# Nanobody changes at the surface of a divalent cation tolerance protein

The target was a bacterial periplasmic divalent cation tolerance protein, and the binder was a 125-residue nanobody.

Target sequence: MSSPPPLRLLFSTCPDPASAARIAQVLVEERLAACVSRLPGVHATYRWQDVVEQAEEVLLLIKTAADRIPALQQRLCELHPFDLPELIELEVAGGLPAYLQWVYAETREEP

Starting nanobody: DVQLVESGGGLVQPGGSLRLSCAASGRTSSLRSYGWFRQAPGKAREFVVAINPFGITYDAVSLEGRFTISRDNAKNTVYLQINSLRPEDTAVYYCASHEAGHKKRRDEPKDYDYWGQGTLVTVSS

A model of the two together, with the target as the first chain:
Amino acid sequence: MSSPPPLRLLFSTCPDPASAARIAQVLVEERLAACVSRLPGVHATYRWQDVVEQAEEVLLLIKTAADRIPALQQRLCELHPFDLPELIELEVAGGLPAYLQWVYAETREEP
Amino acid sequence: DVQLVESGGGLVQPGGSLRLSCAASGRTSSLRSYGWFRQAPGKAREFVVAINPFGITYDAVSLEGRFTISRDNAKNTVYLQINSLRPEDTAVYYCASHEAGHKKRRDEPKDYDYWGQGTLVTVSS
Repeated sequence: MSSPPPLRLLFSTCPDPASAARIAQVLVEERLAACVSRLPGVHATYRWQDVVEQAEEVLLLIKTAADRIPALQQRLCELHPFDLPELIELEVAGGLPAYLQWVYAETREEP
Repeated sequence: DVQLVESGGGLVQPGGSLRLSCAASGRTSSLRSYGWFRQAPGKAREFVVAINPFGITYDAVSLEGRFTISRDNAKNTVYLQINSLRPEDTAVYYCASHEAGHKKRRDEPKDYDYWGQGTLVTVSS
């Protein structure tokens, strides 16, 4: 019995729908991600220079393979309007095997 | 406090190139981001390009990659290379900086805490 492919779920947040849509498009086109889900209506509360601030954002859920992460991180930083973009990586413990294989297949640099 | 002084503006012909400099002094640190903005007569200030402390650049999509930012931390200087100049690039060009931070937009003027006085670039028609 073989191990599942090493897949990752990443979270990022964007300040507006246009930047979220552009990032999602580029990551999928360049096979850095198999799918990017965009969830609007996110409200962030955070501290900056001793002031608690609020922001409305779009959440990105990024499905990809572990071996694509270094290139994905670099590309995200080039596309993202924030100086310090949120990018948090979670391990995929399992899932529907055909779906996991599809995520892996769609993130190979060449067909 | 950070002081920014731009230089290198002038009159250029369409299709030409120009390199602007921004000298930073005062309480500079390696954790500052820098950006270039421009303002044409009668228009709002417009984002051009930015660079974060790690050398990652962020460009305005509408400018088609004709503008390149770089930094020399040893000289505390930031550069803007402008290529394939067009008459619509005529504007006062401003250097700006801010401490790189969570939720700070590189393309939003109000997220920048220090600004230079600007240098005029004129592209002849």

The site centered on a target loop running from H80 to E86, flanked by helical C77 to L79, strand residues Y46, W48 and E57, and loop residues P15 and D16. Numbering is sequential along each chain and follows no antibody scheme. All structures and binding outcomes were computed rather than measured.

## CDR3 and the edge of CDR2

Binding-wise, the R105W mutant in CDR3 was predicted to be severely impaired. The arginine had rested against target P15 and F82 and formed a salt bridge with target D16. With tryptophan, no reliable complex emerged, suggesting that aromatic bulk could not replace a long, charged side chain.

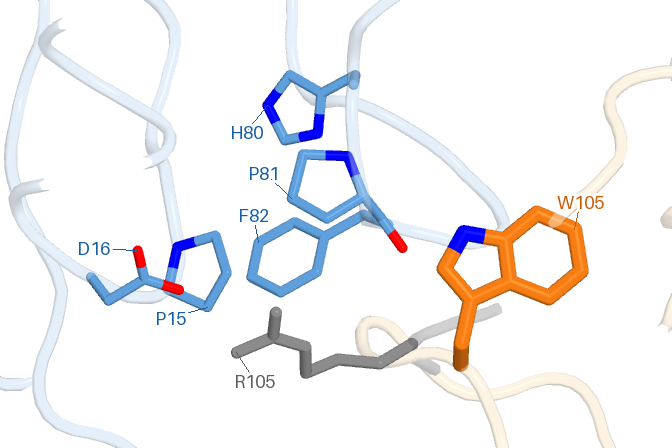
R105W near target P15, D16 and F82, with the old side chain gray, the new one orange and target residues blue. Throughout, dashed lines are the polar contacts of just the one model drawn; the text goes by what most predictions agree on, which may be fewer bonds.

As far as predicted binding went, N52R with T57R in CDR2 was detrimental. R52 hydrogen-bonded to the backbone of target D83, which asparagine had only grazed, while position 57 stayed peripheral. Binder R32 gained a salt bridge to target D83 and binder H102 reached target W48, but binder R106 lost its packing against target F82. Neither change could be blamed alone.

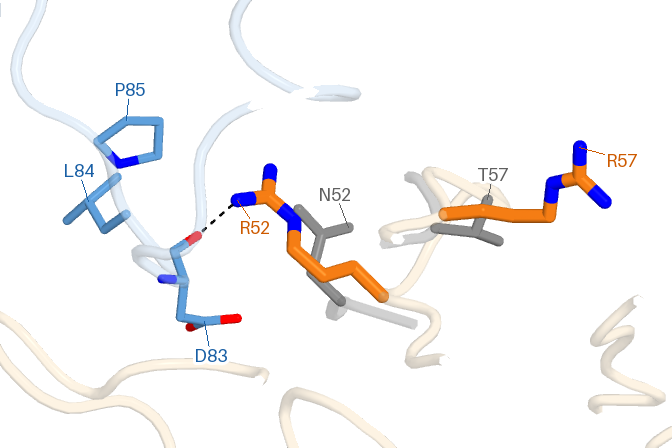
N52R and T57R with target D83, L84 and P85.

With T57D alone, the nanobody was expected to bind much as before. Threonine had brushed target E78, and aspartate brushed target C77 and E78, probably too lightly for its charge to matter.

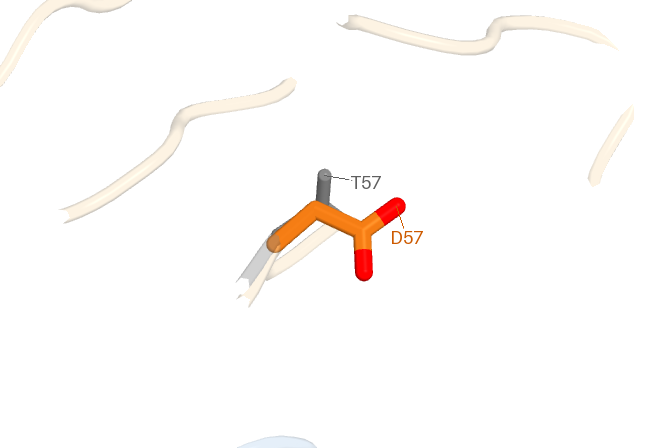
T57D, with no target residue close enough to be drawn.

The computed outcome of K104G with D107T in CDR3 was a large loss of binding. K104 had lain against target W48 and shared a backbone hydrogen bond with target D83, whereas D107 only skimmed target P81. The mutant could not be placed with confidence. Glycine may have loosened the loop, but the changes were not separated.

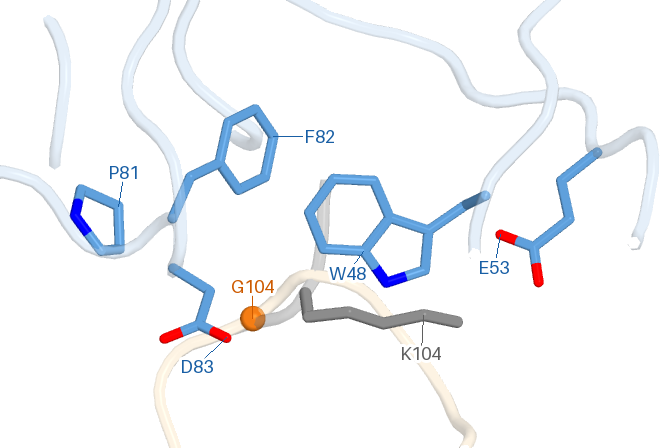
K104G near target W48, F82 and D83.

The R105K, R106V mutant was also predicted to be severely impaired, and gave no dependable structure. R106 had hydrogen-bonded to the backbone of target C77, H80 and P81 and leaned on target F82 and D83. Valine cannot donate side-chain hydrogen bonds, and lysine at 105 may have matched target D16 less well than arginine.

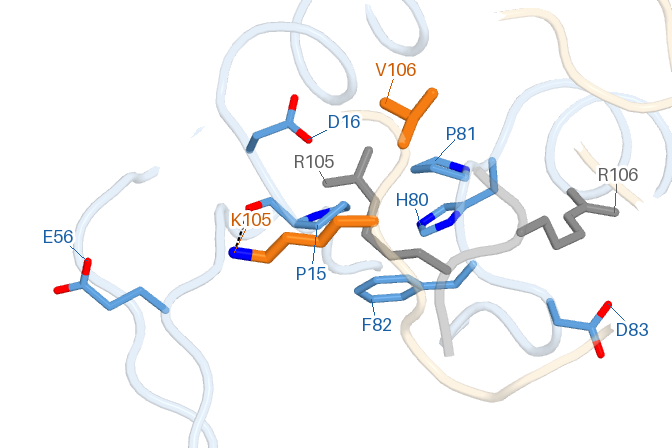
R105K and R106V near target D16 and H80 to D83.

For modelled binding, the combination of T57N, E99Q and K104L was neutral. N57 remained peripheral, Q99 lost faint contacts with target W48 and Q49, and binder H102 gained one with target E86. L104 kept both the W48 contact and the backbone bond to target D83, suggesting that lysine's charge was dispensable there.

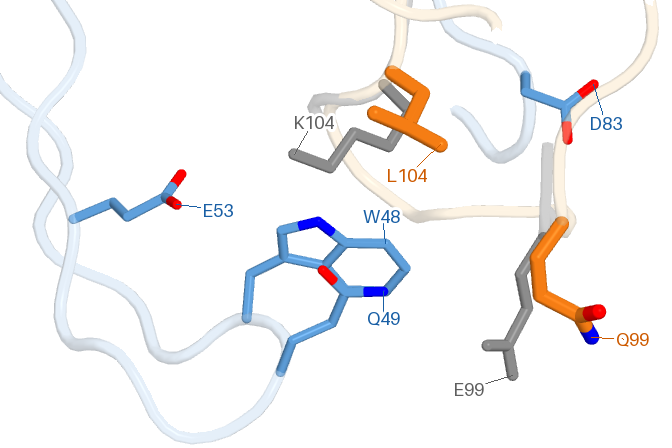
K104L and E99Q near target W48, Q49 and D83.

## CDR3 beside target W48, and CDR2 beside target L79

With G101D, the nanobody was predicted to bind less avidly. Glycine had only grazed target W48, D83 and L84. Aspartate met W48 and made a backbone hydrogen bond to D83, but binder R106 lost its packing against target F82. The added side chain may have disturbed the loop.

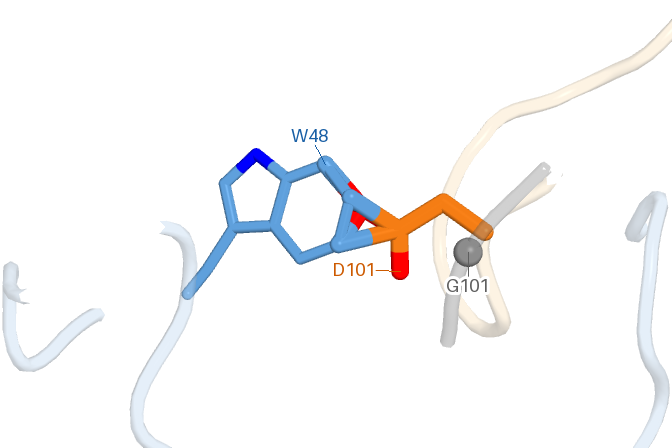
G101D beside target W48.

The predicted outcome of Y58R, G101N and R105K was a large loss of binding, with no credible complex. Y58 in CDR2 had covered target L79, H80 and P81, a largely nonpolar patch. This mutant put a charge there, filled the glycine position and replaced the arginine facing target D16, so the cause was ambiguous.

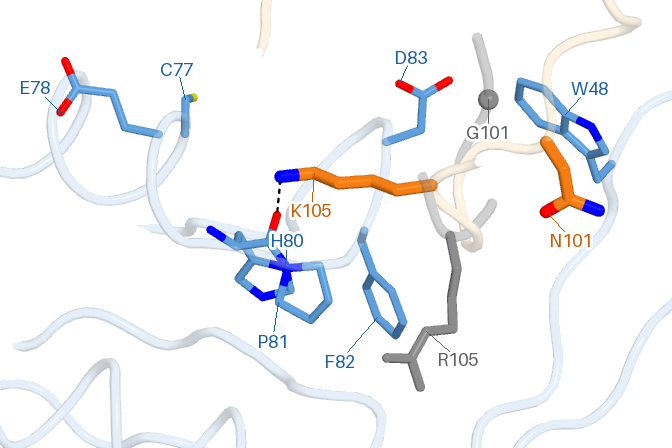
R105K and G101N near target W48 and H80 to D83.

Binding-wise, the Y58N, G101R, R105S mutant was likewise modelled as severely impaired, and its position was unresolved. Asparagine offered less nonpolar surface at 58, arginine added bulk at 101, and serine was presumably too short to reach target D16. None of the earlier mutants had displaced the starting sequence as the best design so far, and neither did this one.

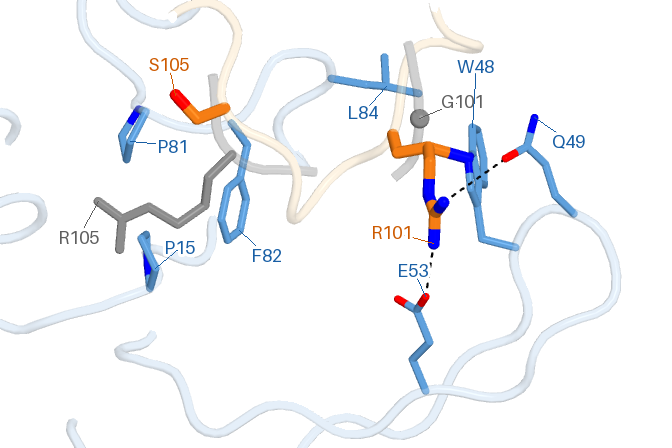
G101R and R105S near target P15, W48 and F82.

As far as predicted binding went, Y58L with H102L and R106K was beneficial, and this mutant became the best design so far. L58 kept target L79 and P81 but released H80. L102 nestled against target Y46, W48 and L84, which histidine had merely skimmed. K106 hydrogen-bonded to the backbone of target H80, P81 and F82, though it gave up arginine's bond to C77 and its packing, and binder K104 left target W48. Better hydrophobic contact at 102 was a plausible explanation, but was not isolated.

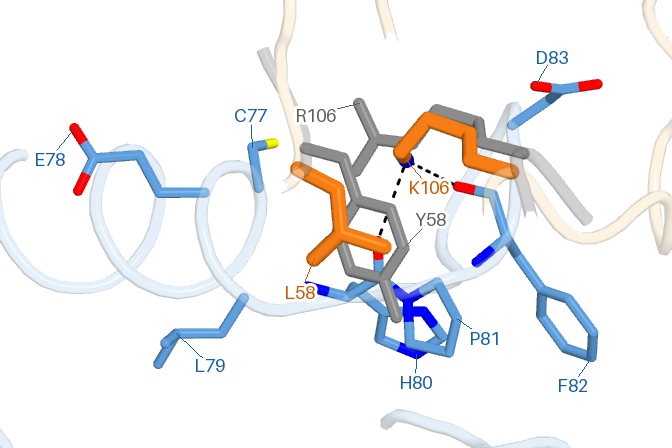
R106K and Y58L along target C77 to D83.

## Positions surrounding target D83

With A100R in CDR3, the nanobody was expected to bind far less avidly than the best design so far. Alanine had sat against target D83, and arginine yielded no trustworthy complex. Despite the nearby acid, a long, charged side chain apparently did not fit.

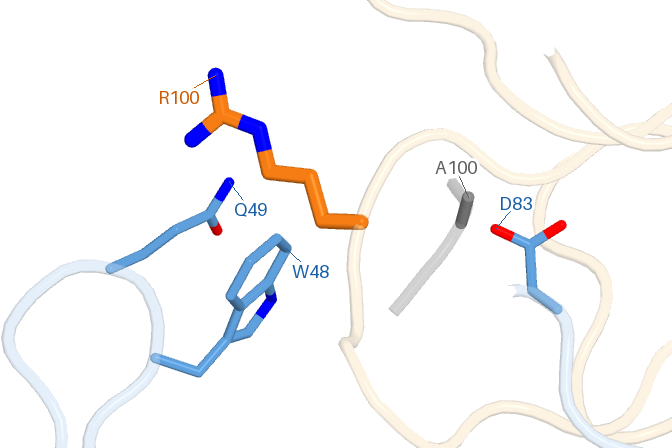
A100R near target W48, Q49 and D83.

The computed outcome of S33R, K104R and R105I was a large loss of binding, again without a convincing structure. The changes replaced a small CDR1 residue hydrogen-bonded to target D83, enlarged position 104 and removed the charge paired with target D16. As with every other replacement of R105, the bound arrangement became uncertain.

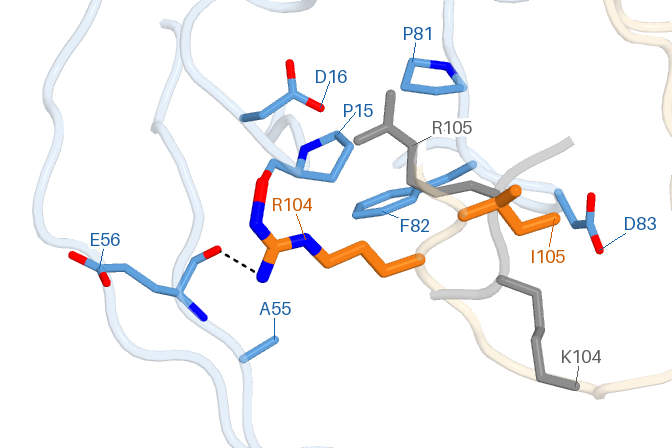
R105I and K104R near target P15, D16, F82 and D83.

The A100L mutant was predicted to bind better, and the change was carried forward. Leucine kept alanine's contact with target D83 and also reached target W48. Set against A100R, this suggested room for a moderately larger, nonpolar side chain beside the indole ring.

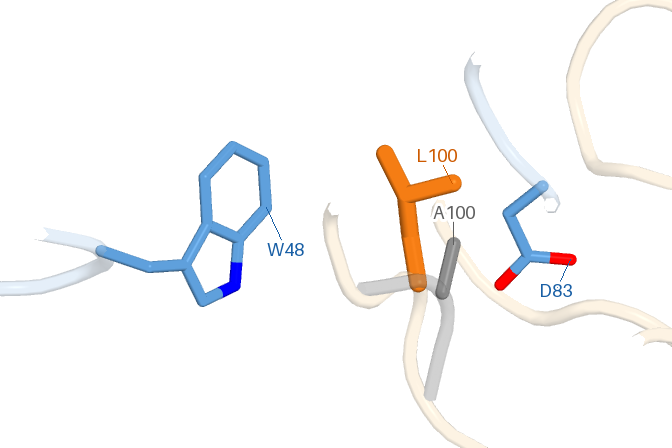
A100L with target W48 and D83.

For modelled binding, S33T with N52S was beneficial, and both changes were kept. T33 preserved the hydrogen bond to target D83. N52 had by then acquired a bond to that residue's backbone, which serine reduced to a faint contact, while binder F54 settled against target L84. The smaller residue at 52 may have let CDR2 approach, although neither change was tested alone.

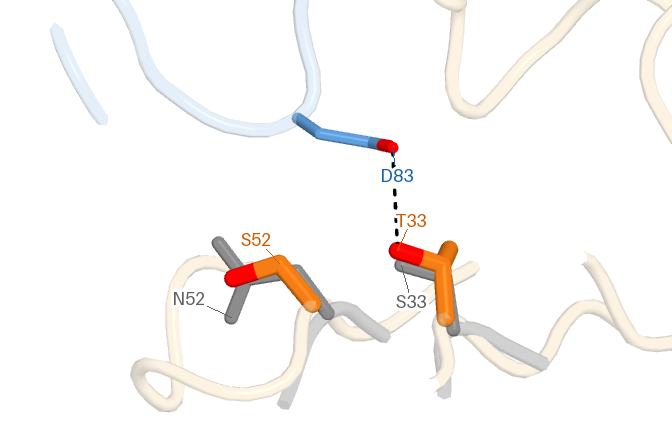
S33T and N52S beside target D83.

## CDR3 and CDR2 along the target loop

With L58Y, L102Y and K106L, the nanobody was predicted to bind far less avidly. Y58 regained target H80, but Y102 lost target L84. L106 lay against target F82 and D83 and kept its backbone bond to P81, but lacked lysine's bonds to the H80 and F82 backbone. Binder F54 and L100 also lost target L84 and W48, respectively. Added packing at 106 seemingly could not offset these losses.

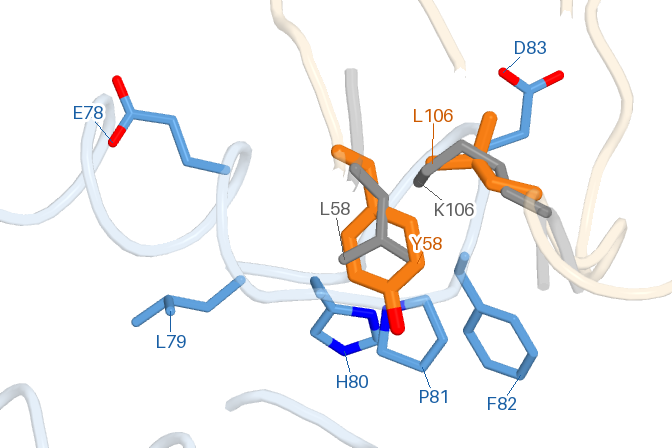
K106L and L58Y along target E78 to D83.

The predicted outcome of H98R, L102P and K104G in CDR3 was a loss of binding. R98 exchanged histidine's hydrogen bond and packing with target D83 for a salt bridge, and G104 kept its backbone bond, so glycine did not inherently break it. P102 held target Y46 and W48 but lost L84. Binder T33, I56 and E99 gained contacts, while binder F54 and L100 lost hydrophobic ones and binder G101 lost a backbone bond to target D83. Proline may have reshaped the loop.

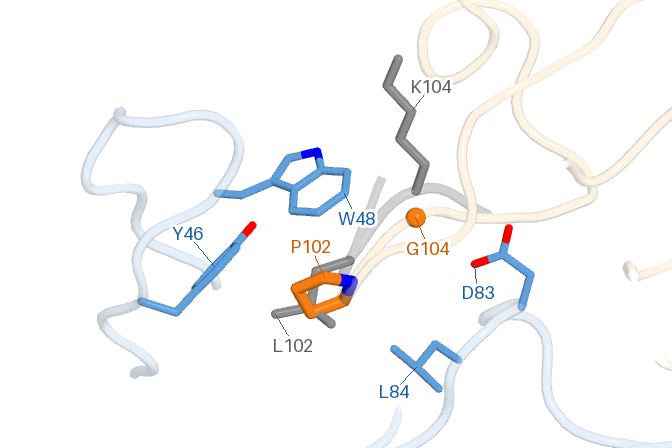
L102P and K104G near target Y46, W48, D83 and L84.

Binding-wise, the G101E mutant was predicted to be impaired. Glutamate touched target W48, but lost glycine's backbone bond to target D83 and brought a negative charge close to target E53. Both repulsion and loop distortion could have contributed.

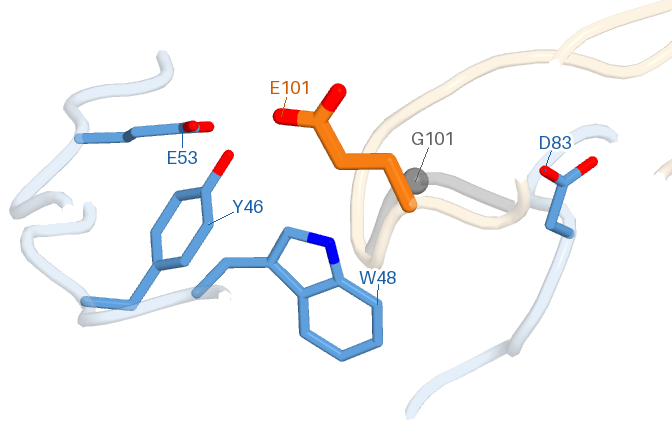
G101E near target W48, E53 and D83.

## What the target favored

The best design overall carried S33T, N52S, Y58L, A100L, H102L and R106K. It was predicted to bind far better than the starting nanobody, with a confidently modelled interface.

Final nanobody: DVQLVESGGGLVQPGGSLRLSCAASGRTSSLRTYGWFRQAPGKAREFVVAISPFGITLDAVSLEGRFTISRDNAKNTVYLQINSLRPEDTAVYYCASHELGLKKRKDEPKDYDYWGQGTLVTVSS

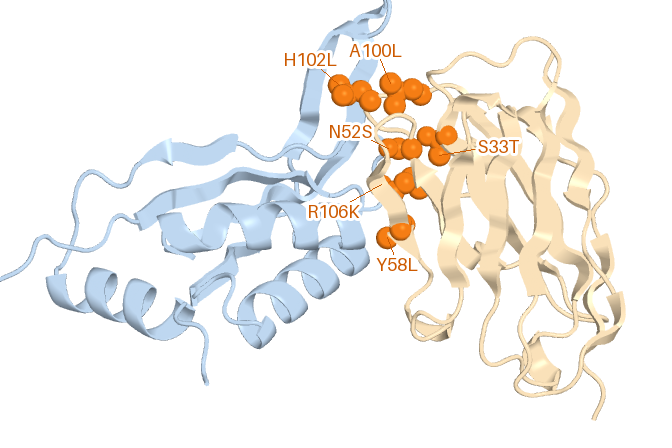
The whole final complex, with the target pale blue, the binder pale orange and side chains that differ from the start as orange spheres.

The predictions favored surrounding target D83 with hydrogen bonds, from the side chains of binder T33 and H98 and the backbones of binder G101 and K104. They favored arginine at binder 105 for target D16, and a long, basic hydrogen-bond donor at 106 for the backbone of the target loop. Binder K103, which was never changed, paired with target E57.

Around this polar core, the models preferred leucine at binder 100 and 102, against target W48 and its neighbors. Binder L58 covered target L79 and P81, and binder F54 met target L84 in designs with a small residue at 52. Position 57 tolerated small polar residues, and 104 appeared not to need its charge.

The predictions argued against replacing R105, placing arginine at 100 or adding a side chain at 101, particularly an acidic one. Nonpolar residues at 106, tyrosine or proline at 102, and extra arginines near target D83 also fared poorly, though that evidence came from combined changes.